The target was a barstar (barnase inhibitor) domain-containing protein from Actinomycetes.

Target sequence: MPFPRPPIRSELPWLTSGPLWRIHVDGQEELDAFLHRWDYERVILEGSRMTTRASAHAHLHEVFDLAAWAGPNWDAFNDAFGHWVTQHDGIRLAVIWRDLDIAAAAAPASTAEMVWGLLECKVGDMPTLNPRNTAEITMDLFVVGDGDDFDRPT

Starting nanobody: EVQLLESGGGEVQPGGSLRLSCAASGFTFSKAILSWYRQAPGKQREWVSVISPSGTTFYAESVKGRFTISRDNAKNTLYLQMSSLRAEDTAVYYCTSSIKRGPSLFGWDKYWGQGTLVTVKP

The two are predicted to dock like this:
Amino acid sequence: MPFPRPPIRSELPWLTSGPLWRIHVDGQEELDAFLHRWDYERVILEGSRMTTRASAHAHLHEVFDLAAWAGPNWDAFNDAFGHWVTQHDGIRLAVIWRDLDIAAAAAPASTAEMVWGLLECKVGDMPTLNPRNTAEITMDLFVVGDGDDFDRPT
Amino acid sequence: EVQLLESGGGEVQPGGSLRLSCAASGFTFSKAILSWYRQAPGKQREWVSVISPSGTTFYAESVKGRFTISRDNAKNTLYLQMSSLRAEDTAVYYCTSSIKRGPSLFGWDKYWGQGTLVTVKP
């Protein structure tokens, strides 16, 4: 069983609704304190590195140390990430996408595809090299930006 | 209608400097995410730099420390100050503007200028 999800909206009441948590840069300190309090492991995606489909997938594989796996596509990532999960069973994972607005402005279709791909990963039944592996994680996706599309602390 | 007009290109010696300008109209300049791209002969177009509405800047590794992007919202003008120029900086430089078209995180339209040529002599 994965760890229970923290009650994110109770802890950060200025957020509207999930599963895509949209954090204005002004809310980053409160986000960091919340993640620390609940013992989240953190993985950082840099939006300035993700201005094309190819660079976005390359960066995603890099931050999970999966560059040795097959090419930068979703089938390859799902396989590699399943293996990664076996090494991190029972954690809460925060994937924090910094400067998502920069990536979206440069490549909106690619950024949307990446967000939805990552949200599908958080469903908790991730592909692995060993389908009988029972390793599980809780994964939450936080996207950060500087604009009216992102929620601000009151 | 959106218009982006680049200027300031030309020939320069290695180690020299140029300032590119991009005059913009037809949109709310202060809310746009503005970028420079470049394309060398026979190469794919590459991203050079970006500046957010709040003034936050990012640079390609190849130009960090040599190029400075800036914006003047009163004049609706984007700038690229280029210094310590090298032969590999020779390219057509393009101004771009990304403009929100709706409330979606991904609701951006991107517009391109016609380009201005920068030639750094070998």

All structures and outcomes described here are model predictions, not experimental measurements.

## Trial 1: F106L

The binder's Phe106 (numbered sequentially along the chain) sat in CDR3, resting against the target's helical residues Thr111, Ala112 and Val115. After F106L, the predicted affinity was far lower than that of the starting design, which remained the reference. The variant could not be placed on the target with confidence. Leucine may have covered this largely nonpolar patch less well than the broad aromatic ring.

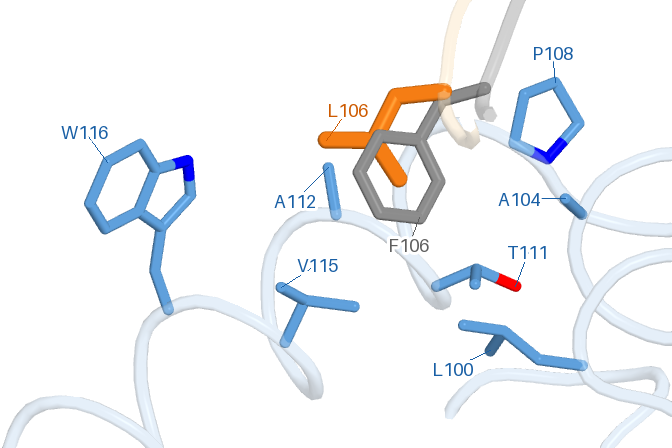
F106L, with the old side chain in gray, the new one in orange, and target residues including Thr111, Ala112 and Val115 in blue. Only one of the repeated predictions is pictured each time, with dashes for its possible hydrogen bonds; the discussion ignores those that don't recur across predictions.

## Trial 2: K110P

Lys110, in CDR3, formed a hydrogen bond to the backbone of the target's Ala106. There was reason to expect that K110P made binding much weaker. No reliable bound arrangement emerged. Proline cannot donate a hydrogen bond, and its rigid ring may also have distorted the loop.

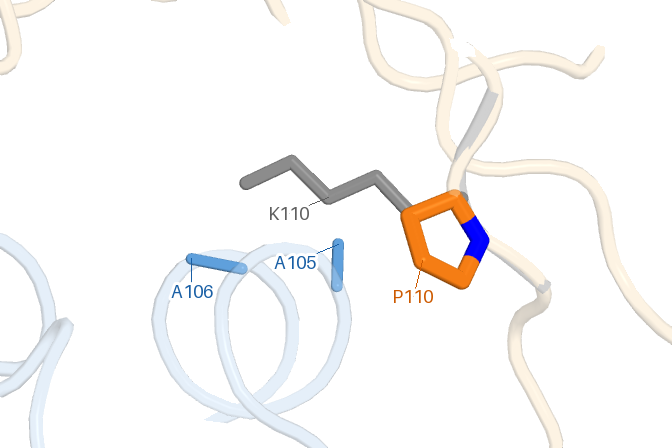
K110P laid onto the reference's pose, beside target Ala105 and Ala106.

## Trial 3: T56R

Thr56, in CDR2, had no consistent contact with the target. According to the prediction, T56R made the binder far better at holding the target, and this variant became the reference. Arg56 formed salt bridges with the target's Asp99, Asp101 and Asp146. Its long, positively charged side chain probably suited an acidic cluster that threonine was too short to engage.

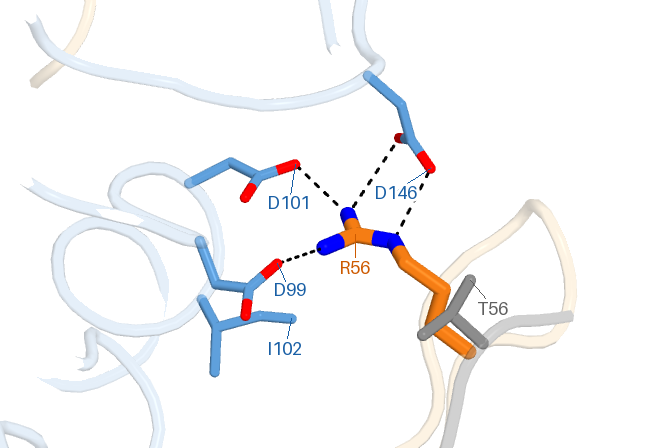
T56R with target Asp99, Asp101, Ile102 and Asp146.

## Trial 4: F58H/K110M

Phe58, in CDR2, lay against the target's Ser48, Asp99 and Ile102, while the binder's Lys110 bonded to the backbone of target Ala106. After F58H/K110M, the computed affinity was higher, and both mutations joined the reference.

His58 hydrogen-bonded to target Ser48 and Asp99, Met110 only grazed target Ala105 and Ala106, and Arg56 gained packing against target Val25. Histidine plausibly matched its polar neighbors better, although neither mutation was tested alone.

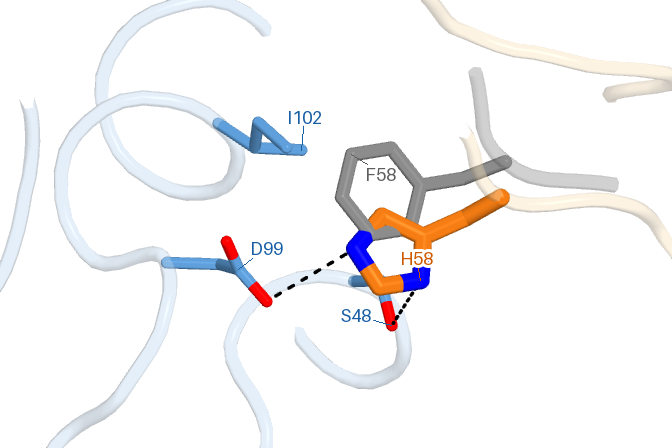
F58H with target Ser48, Asp99 and Ile102.

## Trial 5: S54Y/S104K

Ser54, in CDR2, hydrogen-bonded to the target's Asp146, and Ser104, in CDR3, brushed the target's Asp149. S54Y/S104K was expected to make binding weaker, so the reference stayed.

Tyr54 lay against target Asp146 and Gly147 without the hydrogen bond, and Lys104 remained peripheral. The binder's Phe106 and Met110 gained packing, while its Ile33 lost packing against target Asp101. Giving up a polar bond on an acidic loop may have been the cost.

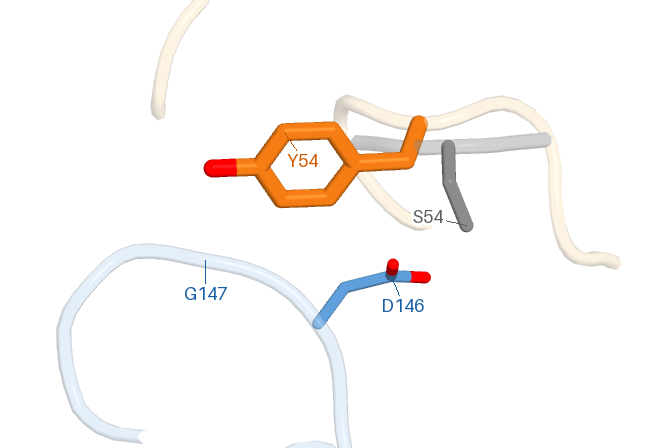
S54Y beside target Asp146 and Gly147.

## Trial 6: I33L/L105D

Ile33, in CDR1, contacted the target's Asp101 and Ala105, and Leu105, in CDR3, nestled among the target's Arg22, Leu100, Asp149 and Phe150. After I33L/L105D, the modelled affinity was far lower, and neither mutation was kept.

Leu33 retained only target Asp101, and Asp105 formed a salt bridge with target Arg22. The binder shifted, making new contacts elsewhere but losing those between its His58 and target Asp99. The salt bridge probably could not repay the lost hydrophobic packing, though I33L may have contributed.

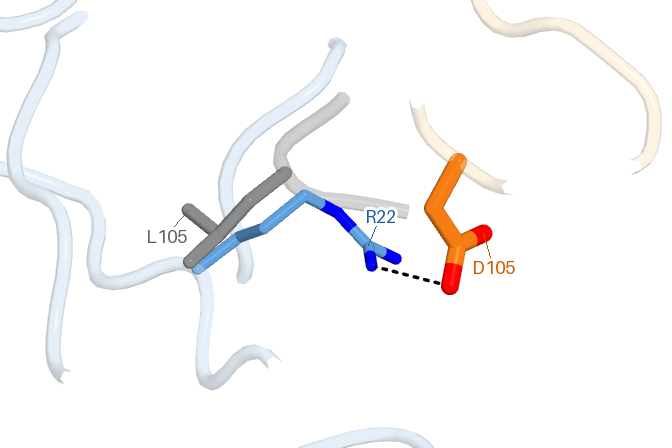
L105D near target Arg22, with the reference binder laid onto the new pose.

## Trial 7: F106I

This mutation replaced the binder's Phe106, which covered the target's Thr111, Ala112 and Val115. According to the prediction, F106I made the binder worse at holding the target, and phenylalanine stayed. Ile106 touched target Pro108, Thr111 and Ala112 but no longer Val115, suggesting that a smaller side chain could not span the same patch.

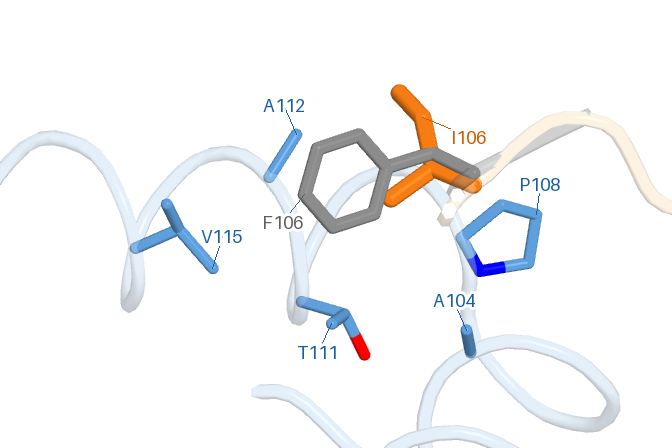
F106I with target Pro108, Thr111, Ala112 and Val115.

## Trial 8: R56G/W108Y

The binder's Arg56 engaged the target's acidic cluster and Val25, while Trp108, in CDR3, lay over target Ala104 and Ala105. There was reason to expect that R56G/W108Y made binding much weaker, and the pair was dropped.

Tyr108 kept the same partners as tryptophan, but Gly56 made no lasting contact. The missing salt bridges were the likeliest cause, although a cost from the smaller ring could not be excluded.

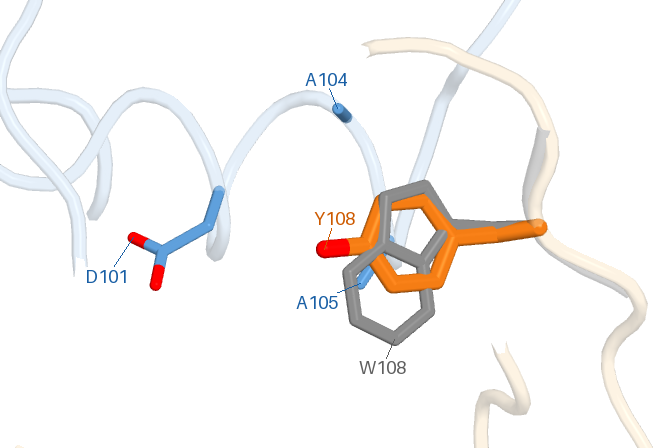
W108Y with target Asp101, Ala104 and Ala105.

## Trial 9: V50L/S52G

In CDR2, Val50 leaned on the target's Ile102, and Ser52 hydrogen-bonded to the target's Asp146. After V50L/S52G, the predicted affinity was far lower, leaving the reference unchanged. The complex was too uncertain to show new contacts. Leucine might have crowded a close fit, and glycine lacked serine's bonding hydroxyl.

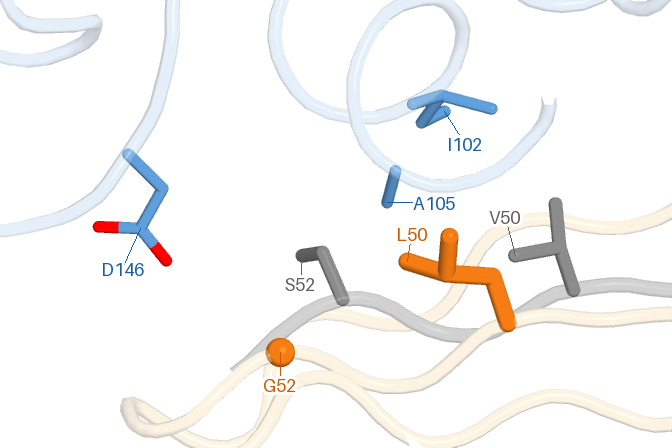
V50L/S52G with target Ile102, Ala105 and Asp146.

## Trial 10: L105S/M110V

In CDR3, Leu105 sat among the target's Arg22, Leu100, Asp149 and Phe150, whereas Met110 only skimmed target Ala105 and Ala106. L105S/M110V was predicted to leave the binder far worse at holding the target and was not retained.

No dependable pose was found. As with aspartate earlier, a small polar residue at position 105 probably sacrificed hydrophobic packing, but a second mutation again clouded the cause.

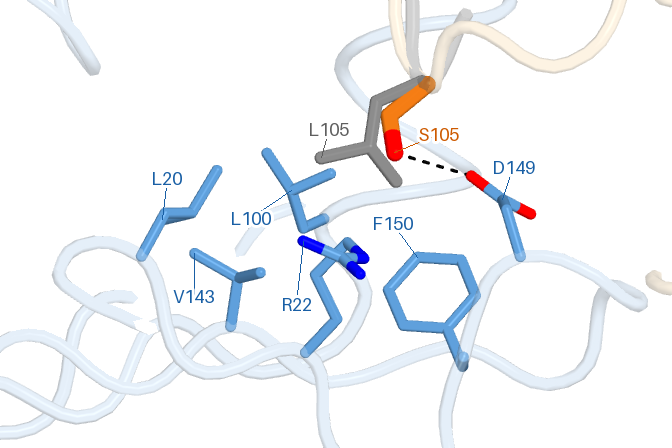
L105S with target residues including Arg22, Leu100, Asp149 and Phe150.

## Trial 11: P53K/S98F

Pro53, in CDR2, lightly touched the target's Asp146. Ser98, in CDR3, sat against the target's Ala105 and hydrogen-bonded to its backbone. P53K/S98F was expected to weaken binding greatly, so the reference stood.

Lys53 only brushed the target's acidic loop. Phe98 contacted target Ala105 and Ala106 without the hydrogen bond, and the binder's Leu105 lost its packing against target Arg22. The bulky ring may have displaced CDR3, though its effect was not isolated.

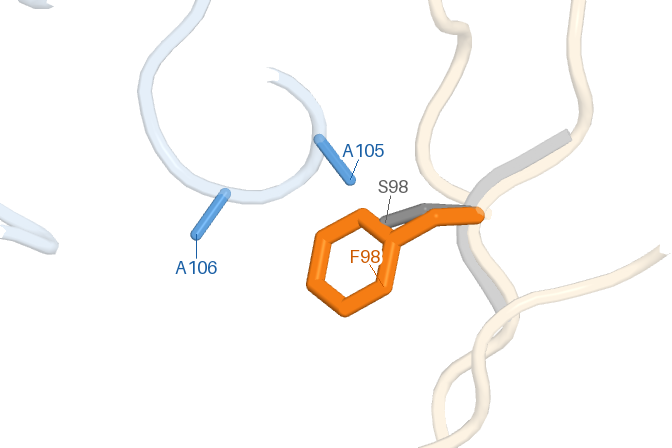
S98F beside target Ala105 and Ala106.

## Trial 12: P53V/S54G

These CDR2 neighbors both faced the target's Asp146, Pro53 with a glancing contact and Ser54 with a hydrogen bond. After P53V/S54G, the computed affinity was higher, and the variant became the reference.

Val53 packed against target Gly147, while Gly54 bonded to target Asp146 through its own backbone. Together, the mutations may have let CDR2 settle more closely against the target loop while preserving a polar link.

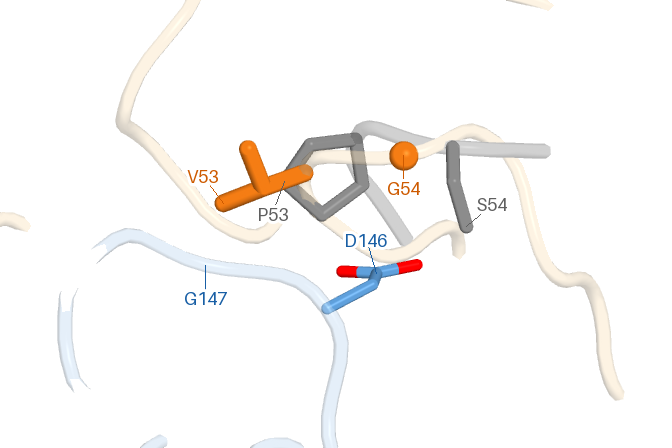
P53V/S54G beside target Asp146 and Gly147.

## Trial 13: R56K/S98R

The binder's Arg56 bridged the target's Asp99, Asp101 and Asp146 and touched its Val25, while Ser98 bonded to the backbone of target Ala105. According to the prediction, R56K/S98R made the binder far worse at holding the target, and neither mutation was carried forward.

Lys56 reached only target Asp99, against which the binder's His58 no longer packed. Arg98 hydrogen-bonded to the backbone of target Ala105 and Ala106. Lysine apparently could not span the cluster as arginine's broad guanidinium group had, although bulk at position 98 may also have hurt.

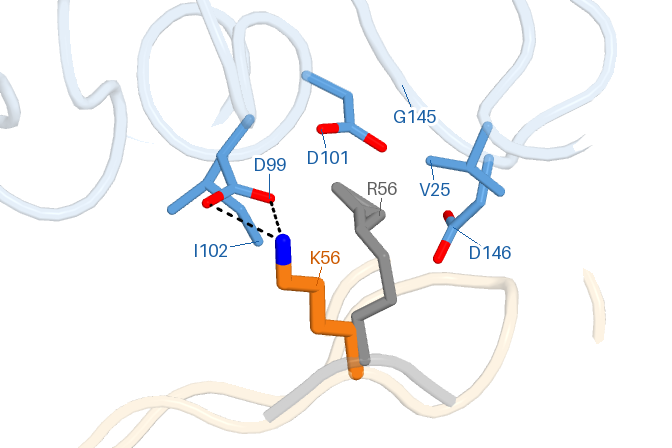
R56K with target residues including Val25, Asp99, Asp101 and Asp146.

## Trial 14: S52H

Ser52, in CDR2, supplied a hydrogen bond to the target's Asp146. There was reason to expect that S52H made binding much weaker, and serine stayed.

His52 bonded instead to target Asp101 and pressed against that residue, Ile102 and Asp146. Meanwhile, the binder's Lys31 lost a salt bridge to target Asp148, and its Ile33 and Val53 lost packing. The larger ring probably made room for itself at its neighbors' expense.

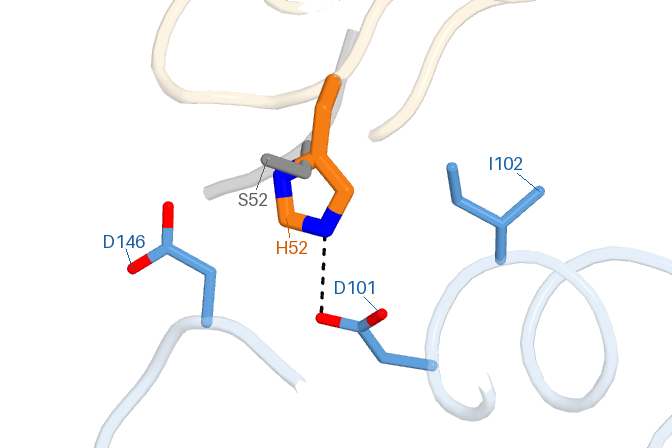
S52H with target Asp101, Ile102 and Asp146.

## Trial 15: S104K/F106H

In CDR3, Ser104 had marginal contact with the target's Asp149, and Phe106 covered the target's Thr111, Ala112 and Val115. After S104K/F106H, the modelled affinity was lower, and the reference was unchanged.

Lys104 found no stable partner, and His106 packed only against target Ala112, although the binder's Trp108 gained contact with target Pro108. A smaller, more polar ring likely suited the patch less well, but S104K could have shared the cost.

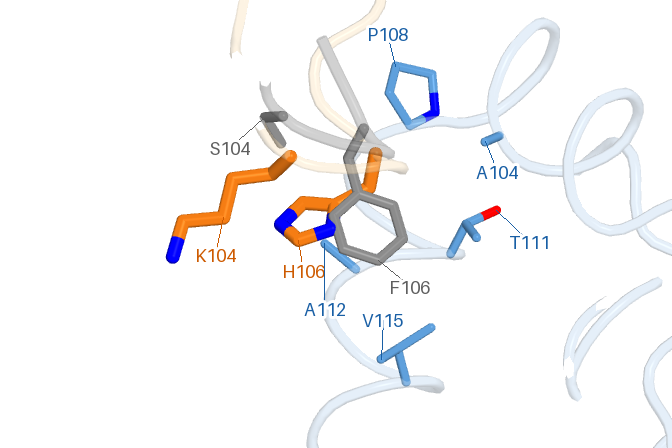
S104K/F106H with target residues including Pro108, Thr111, Ala112 and Val115.

## The best design and what the target favored

The best design came from trial 12 and carried P53V/S54G/T56R/F58H/K110M. Its predicted binding was far better than the starting design's, and its interface was modelled with confidence.

Final sequence: EVQLLESGGGEVQPGGSLRLSCAASGFTFSKAILSWYRQAPGKQREWVSVISVGGRTHYAESVKGRFTISRDNAKNTLYLQMSSLRAEDTAVYYCTSSIKRGPSLFGWDMYWGQGTLVTVKP

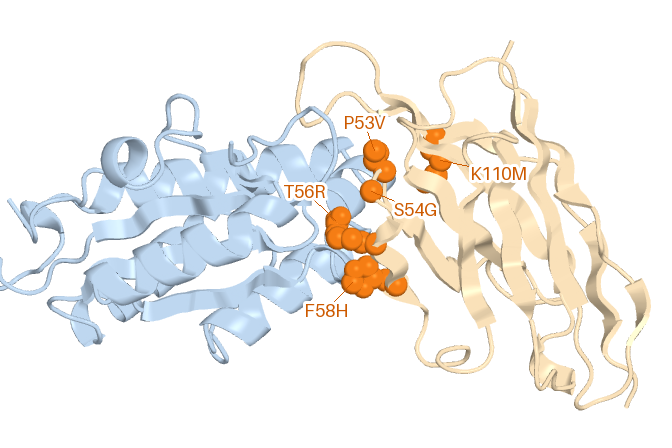
The final complex, with the target in pale blue, the binder in pale orange, and side chains that differ from the start as orange spheres.

Against the target's acidic surface, the predictions favored a closely fitted, polar CDR2. Arginine at binder position 56 had the clearest support, reaching target Asp99, Asp101 and Asp146. Around it, they favored a small hydrogen-bonding serine at 52, valine and glycine together at 53 and 54, and histidine at 58, which was introduced only alongside Met110. The binder's Val50 covered target Ile102, and its Lys31 and Lys100 paired with target Asp148 and Asp149, respectively.

In CDR3, the predictions favored hydrophobic coverage: phenylalanine at 106 against the target helix, leucine at 105 beside target Leu100 and Phe150, and Trp108 over target Ala104 and Ala105, with a compact Ser98 bonding to the target backbone. They argued against smaller side chains at 106, bulk at 52 and proline at 110. With less certainty, because those mutations came in pairs, they also disfavored replacing Arg56, putting polar residues at 105, and adding bulk at 50, 54 or 98.